# Mutating a minibinder against an ABC transporter ATP-binding protein

The target is an ABC transporter ATP-binding protein from Candidatus Hydrogenedentes.

Target sequence: MIQFKNVSKEYKRGRETVCALTEVSFQVPKGNMALLCGASGSGKTTLINLCAGLASPSNGEIHVGGNPVHAMRQAERAAMRAQGVAVVFQLFHLSPYLTALENVLLPSLVVSVPDAKERALQLIEQLGVTHRIGHRPGEMSAGERQRCALARALLAQPKVILADEPTGNLDDESATLVLEMLNSCRAAGATILLVSHHAAESVKPDMVFRLQKGRLAGMQAKNGAPL

Starting binder sequence: MKLTKEEKELLQAMKDAGLPKSLRDAVRRLFLTSDPDEQIELAQQIAKLMEKTPNVNSKIVKALIKLVGKSHPQFNGIGIAELMFDKPYASNQ

Computed backbone of the complex, before any changes:
């Protein structure tokens, strides 16, 4: 479950205050996928960062997977991400010293993951990067690195997935693999907040949220009903 | 304030591999500091030093990530790469 209650976020830019989000309220029920839409600069990345605990709200309350993120210290936020809240950005850093397989397995060094190697190989295969298992990031395309970073994020079977344009550097076939993987995670009970420019028909979300100039401009359920 | 047995073994393995004292000292300080801001700064410094160090291998990197994750939970999980090996990469545009 993801919940925002009257969330605002302001940034200082020189002498000006930029209101990235203003009084945003919504929720994504457990096991649901929400597609977040909006023009560039509407606040989507800020919203994802707040949800992930990578930034703190200026006002309001944020709950993610039962965690009161708005009140948590940085160490608690990092533990939350390690234990069940995965973040996937369009640009993702893989460790340049590790192979693709070693990168995907990194979470298993710090949290218990049953059958981690078997699961890592399965994720790599489903995301179409088996041919890169022994390669380092410098030997891989940006799209291949992005798919490996997604596999890493999914290794510990996160309860919440926050994805910001996870298909942005991918051709149509690779983008389909990523979306199918996210749908499989939802079917397994994950709660997903997805930013993507793909049409809702391709993503098939349970709900659609629209941001405009930092404010929530519309909310629709799967059946098109207002929320 | 005291290094664990595994932390000492990693530092010795780094010395045996010929890694520079500046890198080994930064890692030692990372294990010993309780200041969260210093921990982040040291992790970034270590990443920069490793880029300039030809002898860094995957065994050392994995041991470092594991031990830092145990000592400083804010570095565990998917955040280890983001905090240890640079900011989220926006310059790949």
């Amino acid at each position: 479950m993801i919940q925002f209650k009257n969330v605002s976020k302001e940034y200082k830019r020189g002498r000006e205050t930029v209101c990235a989000l203003t009084e945003v309220s919504f929720q994504v029920p457990k096991g649901n996928m929400a597609l977040l839409c909006g023009a560039s600069g509407s606040g989507k990345t800020t919203l994802i960062n707040l949800c992930a605990g990578l930034a703190s709200p200026s006002n309001g309350e944020i709950h993610v997977g039962g965690n009161p993120v708005h009140a948590m210290r940085q160490a608690e936020r990092a533990a939350m991400r390690a234990q069940g809240v995965a973040v996937v950005f369009q640009l993702f850093h893989l460790s340049p010293y590790l192979t693709a397989l070693e990168n995907v397995l990194l979470p298993s060094l710090v949290v218990s993951v049953p059958d981690a190697k078997e699961r890592a190989l399965q994720l790599i295969e489903q995301l179409g990067v088996t041919h890169r298992i022994g390669h380092r990031p410098g030997e891989m395309s940006a799209g291949e690195r992005q798919r490996c970073a997604l596999a890493r994020a999914l290794l510990a079977q996160p309860k919440v997935i926050l994805a910001d344009e996870p298909t942005g550097n991918l051709d149509d076939e690779s983008a389909t693999l990523v979306l199918e993987m996210l749908n499989s995670c939802r079917a397994a009970g994950a709660t997903i907040l997805l930013v993507s420019h793909h049409a809702a028909e391709s993503v098939k979300p349970d709900m659609v949220f629209r941001l405009q100039k930092g404010r929530l401009a519309g909310m629709q359920a799967k059946n098109g009903a207002p929320l | 304030m005291k290094l664990t047995k595994e932390e000492k073994e990693l530092l010795q393995a780094m010395k045996d591999a010929g890694l520079p004292k500046s890198l080994r000292d930064a890692v030692r300080r990372l294990f010993l500091t309780s200041d969260p801001d210093e921990q982040i700064e040291l992790a970034q410094q270590i990443a920069k030093l490793m880029e300039k160090t030809p002898n860094v291998n995957s065994k050392i990197v994995k041991a470092l990530i594991k031990l830092v994750g145990k000592s400083h939970p804010q570095f565990n999980g998917i955040g280890i790469a983001e905090l240890m090996f640079d900011k989220p990469y926006a310059s790949n545009q």

The structures and binding effects described here may be plausible, but all are computed rather than measured.

## Design 1: V to I at position 61

Mutating V to I at binder position 61 makes computed binding go down relative to the starting sequence, our first template (the best design so far). V61, in the binder's fourth helix, packs against target Y97 and L98. With isoleucine, the binder cannot be placed reliably, perhaps because the extra carbon crowds a snug site. The template keeps valine.

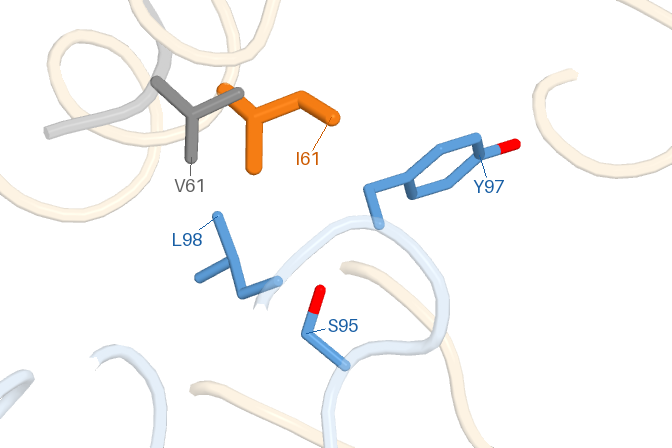
V to I at position 61 near target S95, Y97 and L98, with the old side chain gray, the new one orange and target residues blue. The close-ups each come from a single predicted structure, whose polar contacts are dashed; the text counts only contacts that most of the models share.

## Design 2: Q to R at position 74

With Q to R at position 74, computed binding is essentially unchanged. This loop glutamine only grazes the target's own Q74 and A78, and arginine only grazes target A75. Neither appears to contribute much, and the mutation is dropped.

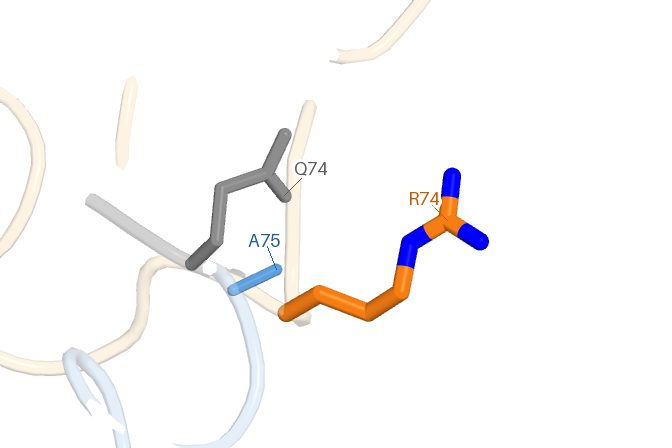
Q to R at position 74 near target A75, with the old binder overlaid on the new pose.

## Design 3: K to M at position 62, G to A at 69, G to D at 77

The modelled interface improves when K to M at position 62, G to A at 69 and G to D at 77 are combined. In the fourth helix, M62 retains the lysine's packing on target L98 and L109 but gives up its salt bridge to E102. A69 lightly touches target V110, where glycine had no steady contact. In the following loop, G77 only skimmed target A82 and V110, whereas D77 packs against target R81 and pairs with its positive charge.

The binder also shifts: its S58 gains a hydrogen bond to target E102, while its V56 loosens from target Y97. The new salt bridge may help, but no single mutation can be credited. This design becomes the template.

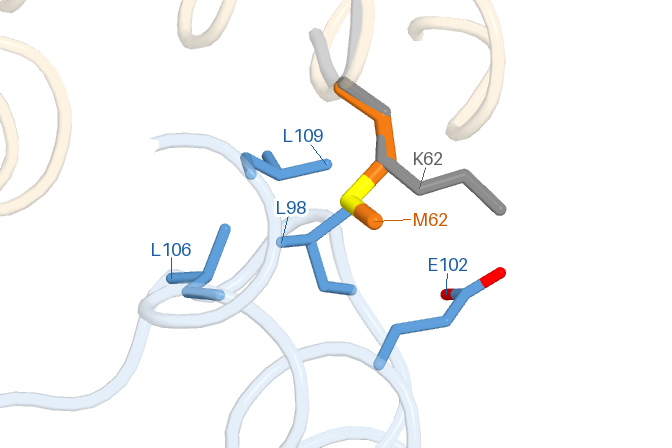
K to M at position 62 beside target L98, E102, L106 and L109.

## Design 4: S to L at position 58

S to L at position 58 is predicted to destabilize the complex severely. The serine, in the fourth helix, hydrogen-bonds to target E102, and the mutant has no dependable pose. Leucine cannot make that bond and probably puts unwelcome hydrophobic bulk beside a charged group. Serine stays.

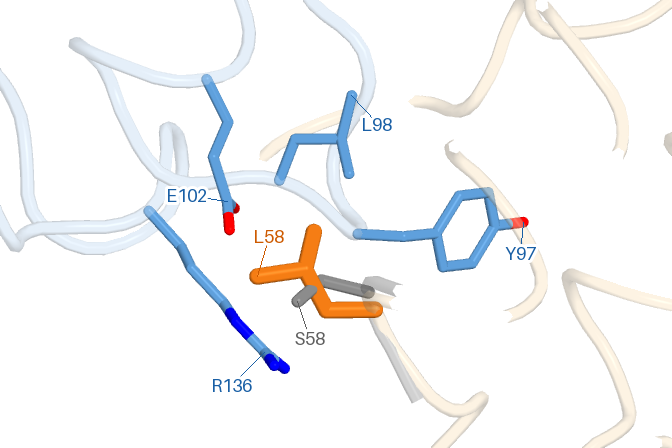
S to L at position 58, overlaid on the template's pose, near target Y97, L98, E102 and R136.

## Design 5: V to I at position 61, F to M at 85, K to F at 87

Computed binding goes down sharply with V to I at position 61, F to M at 85 and K to F at 87. In the template, V61 rests on target Y97 and L98, while the loop residues F85 and K87 rest on target S95 and H93, respectively. The mutant's placement is uncertain. I61 was already unfavorable alone, so the loop mutations cannot be judged separately. None is kept.

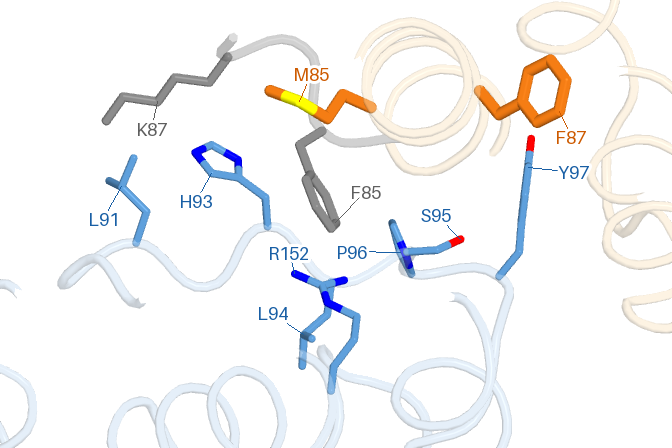
F to M at position 85 and K to F at 87, near target L91, H93 to Y97, and R152.

## Design 6: V to I at position 56, V to A at 61, Y to N at 89

Under V to I at position 56, V to A at 61 and Y to N at 89, the modelled interface deteriorates badly. No trustworthy pose remains. Binder V56 had only brushed target Y97, but the other mutations shrink side chains that were packed: V61 on target Y97 and L98, and Y89 on target F89. Lost packing is a plausible cause, though the effects are entangled. The template stands.

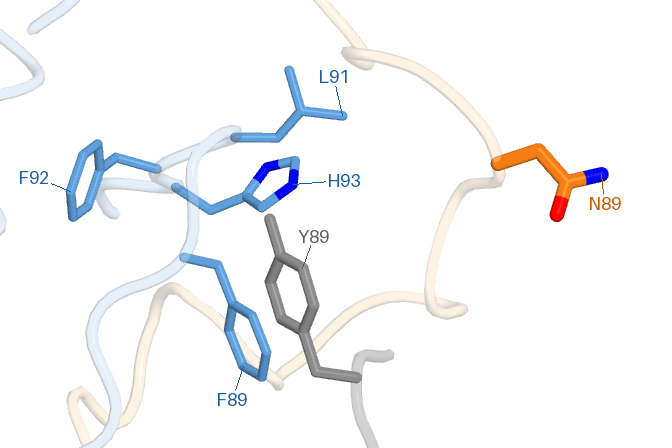
Y to N at position 89, overlaid on the template's pose, near target F89, L91, F92 and H93.

## Design 7: I to L at position 78

I to L at position 78 leaves computed binding about level. The loop isoleucine has no steady target contact, whereas leucine reaches target L106 and P107. Meanwhile, binder Y89 loses its packing on target F89, which may offset the gain. The template keeps isoleucine.

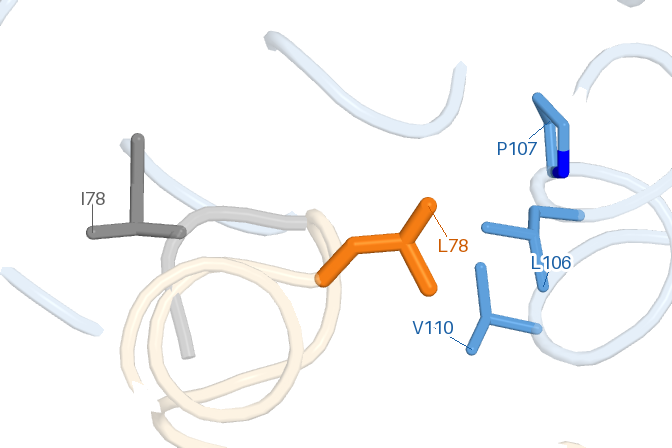
I to L at position 78 near target L106, P107 and V110, with the old binder overlaid on the new pose.

## Design 8: P to R at position 73

Changing P to R at position 73 is predicted to destabilize the complex. The proline hardly touches target A78, so contacts do not explain why the mutant lacks a reliable pose. Proline restricts the backbone and may hold this loop in shape. It is retained.

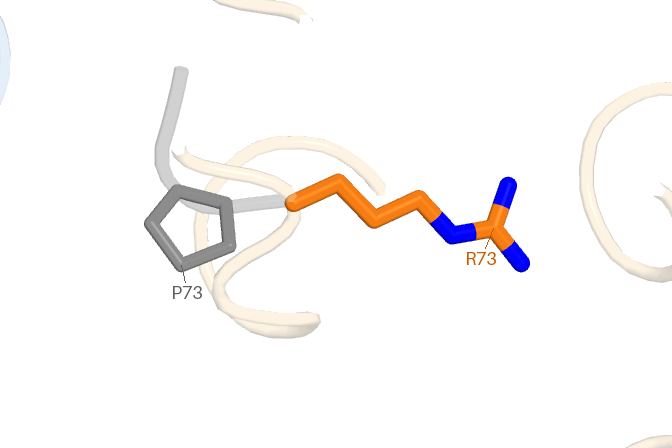
P to R at position 73, with no target residue close enough to be drawn.

## Design 9: Y to W at position 89

The modelled interface neither improves nor deteriorates appreciably with Y to W at position 89. Tyrosine packs on target F89, and tryptophan packs on target L54 instead. Trading one hydrophobic partner for another seems to gain little, so tyrosine stays.

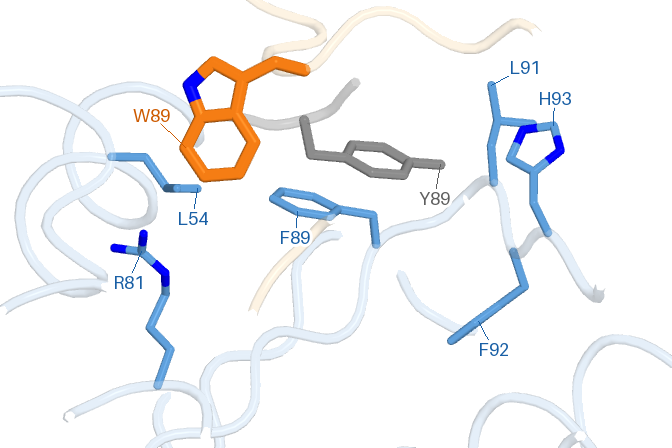
Y to W at position 89 among target L54, R81, F89, L91, F92 and H93.

## Design 10: N to K at position 76

Computed binding goes up with N to K at position 76. The loop asparagine only skims target A78, A79, A82 and V110, while lysine packs on V110, presumably through its long hydrocarbon stem.

The pose moves too. Binder P73 and I80 settle on target A75 and L54, respectively, while binder M50 loses its backbone hydrogen bond to target Y97 and binder Y89 leaves target F89. The benefit may therefore come partly from repositioning. This is the new template.

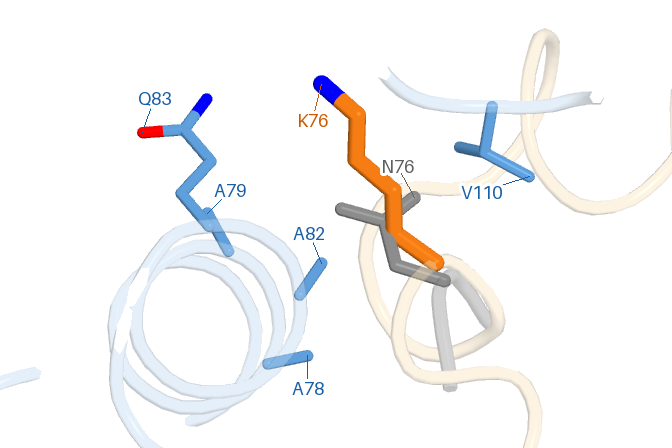
N to K at position 76 near target A78, A79, A82, Q83 and V110.

## Design 11: I to L at position 78, G to S at 79, A to V at 81

Together, I to L at position 78, G to S at 79 and A to V at 81 are predicted to stabilize the complex greatly. In this template, I78 already packs on target L106 and V110, and leucine adds P107. In the fifth helix, S79 gives up the glycine's faint contact with target R152. V81 brushes target H93, L94, S95, L106 and R152, where alanine had no steady partner.

As the binder resettles, its M50 regains the backbone hydrogen bond to target Y97, and its V56 packs there again. Binder K76 moves from target V110 to A78, and binder I80 leaves target L54. I to L alone made little difference in an earlier template, so the gain may depend on the combination or on K76. All three mutations enter the template.

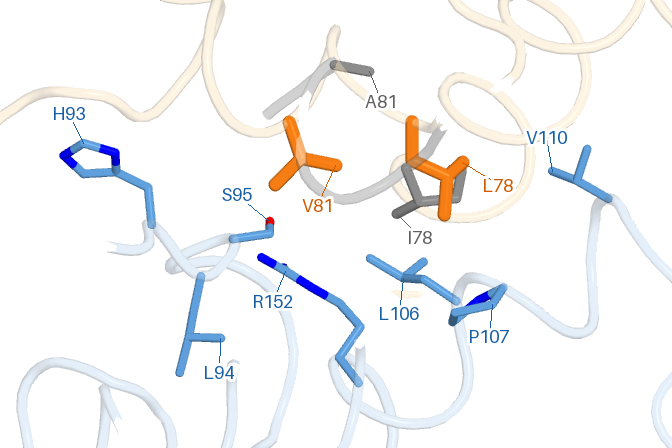
I to L at position 78 and A to V at 81, near target H93, L94, S95, L106, P107, V110 and R152.

## Design 12: K to Y at position 76, L to V at 78, Y to H at 89

The modelled interface deteriorates greatly with K to Y at position 76, L to V at 78 and Y to H at 89. K76 had packed on target A78 and A79, and L78 on target L106, P107 and V110. Neither replacement holds a steady contact. The template's Y89 now hydrogen-bonds to the backbone of target L94 and packs on P137 and R145, whereas histidine lies against target F89.

The pose shifts, also costing binder A69 and D77 some packing and binder E82 its hydrogen bond to the backbone of target H93. The shorter side chains at 78 and 89 may lack reach, but the losses are too widespread to assign. The template is unchanged.

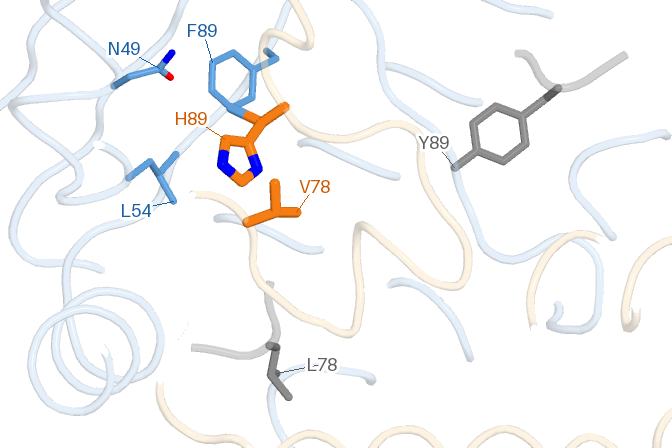
Y to H at position 89 and L to V at 78, with target N49, L54 and F89 and the old binder overlaid on the new pose.

## Design 13: E to N at position 51, S to T at 58, K to F at 76

E to N at position 51, S to T at 58 and K to F at 76 send computed binding steeply down. In the template, E51 of the third helix makes a backbone hydrogen bond to target Y97, S58 bonds to target E102, and K76 lies on target A78 and A79. The mutant cannot be positioned with confidence. Threonine keeps a hydroxyl but adds a branch, and phenylalanine is bulkier and stiffer than lysine. Either could disturb the fit, as could N51. All are discarded.

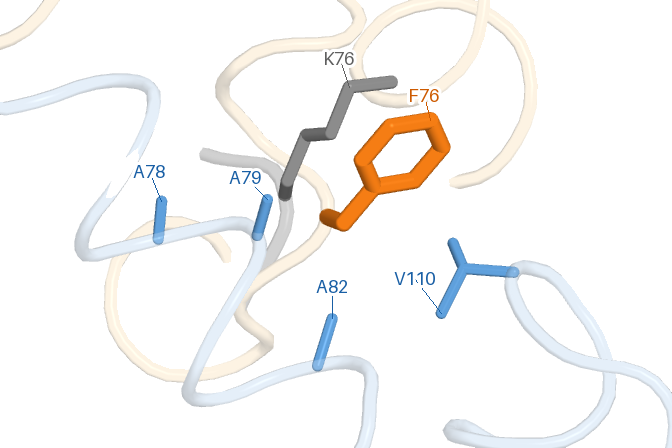
K to F at position 76 near target A78, A79, A82 and V110.

## Design 14: M to V at position 50, I to W at 65, D to Y at 86

Combining M to V at position 50, I to W at 65 and D to Y at 86 is predicted to destabilize the complex strongly. M50 and D86 pack on target Y97 and H93, respectively, and make backbone hydrogen bonds to them. I65 packs on target L106. No convincing pose emerges for the mutant. Valine may be too short or the new rings too large, and the template keeps its residues.

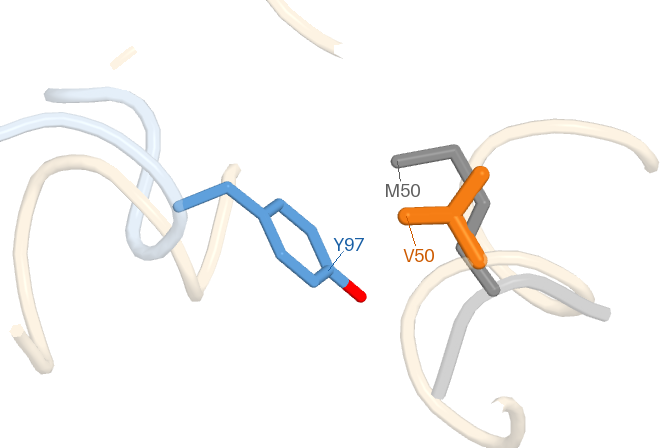
M to V at position 50, overlaid on the template's pose, beside target Y97.

## Design 15: M to K at position 62, A to G at 69, D to G at 77

With M to K at position 62, A to G at 69 and D to G at 77, which restore the starting residues, computed binding goes down a long way. K62 keeps the methionine's packing and recovers the salt bridge to target E102. However, G69 only grazes target V110, where alanine packed, and G77 loses the salt bridge to target R81 and the packing on R81 and A78.

In the shifted pose, binder I65 and V81 gain packing, while binder V61, P73 and K76 lose some. The result supports M62, A69 and D77 as a group, and they remain. The two glycines might also make the binder too flexible.

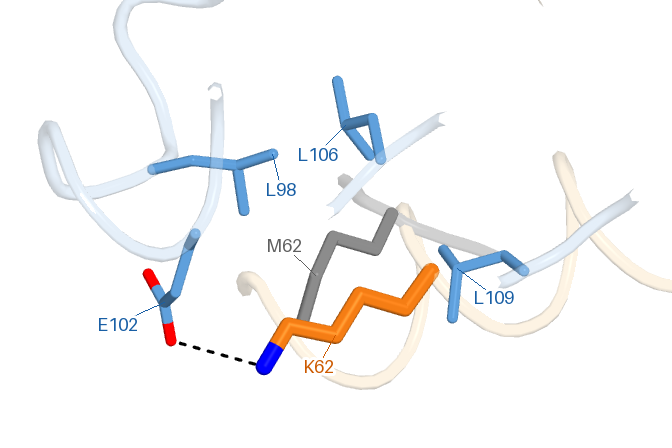
M to K at position 62 beside target L98, E102, L106 and L109.

## The final design

Design 11 is the best overall, with a confidently modelled interface and computed binding far above the start. It carries M62, A69, K76, D77, L78, S79 and V81.

Final sequence: MKLTKEEKELLQAMKDAGLPKSLRDAVRRLFLTSDPDEQIELAQQIAKLMEKTPNVNSKIVMALIKLVAKSHPQFKDLSIVELMFDKPYASNQ

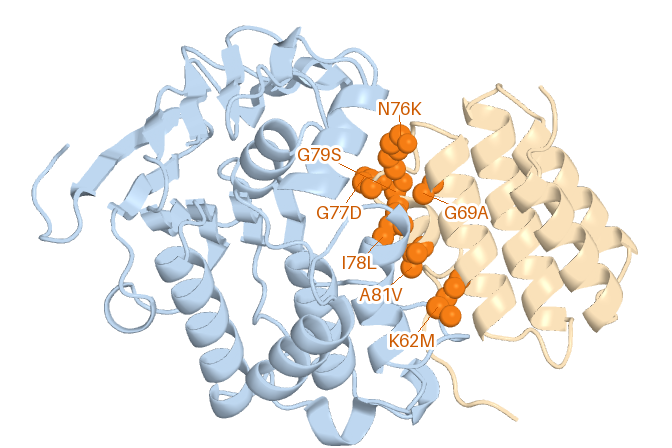
The final complex, with the target pale blue, the binder pale orange and side chains that differ from the start as orange spheres.

## What this target wants

The predictions favor a binder that grips the target loop from H93 to L98. Binder M50, E51, V56, V61 and F85 gather around target Y97, combining hydrophobic packing with backbone hydrogen bonds. Binder E82 and D86 hydrogen-bond to target H93, and Y89 reaches the backbone of L94.

Against target L98, L106, P107, L109 and V110, they favor nonpolar side chains of moderate size: V61, M62, I65 and L78, with the small A69 alongside. Charged target residues get polar partners, with binder S58 facing E102, D77 facing R81 and E82 facing R152. Lysine is preferred over asparagine at binder position 76, where it lies across target A78 and A79.

The mutations to avoid most clearly are isoleucine at 61, leucine at 58 and arginine at 73, each predicted to weaken binding alone. Aromatic residues at 65, 76 or 86, and shorter ones at 50, 61, 78 or 89, are suspect only as parts of unfavorable combinations. Finally, the predictions do not reward every added contact or salt bridge, so judge each mutation by what happens to the whole pose.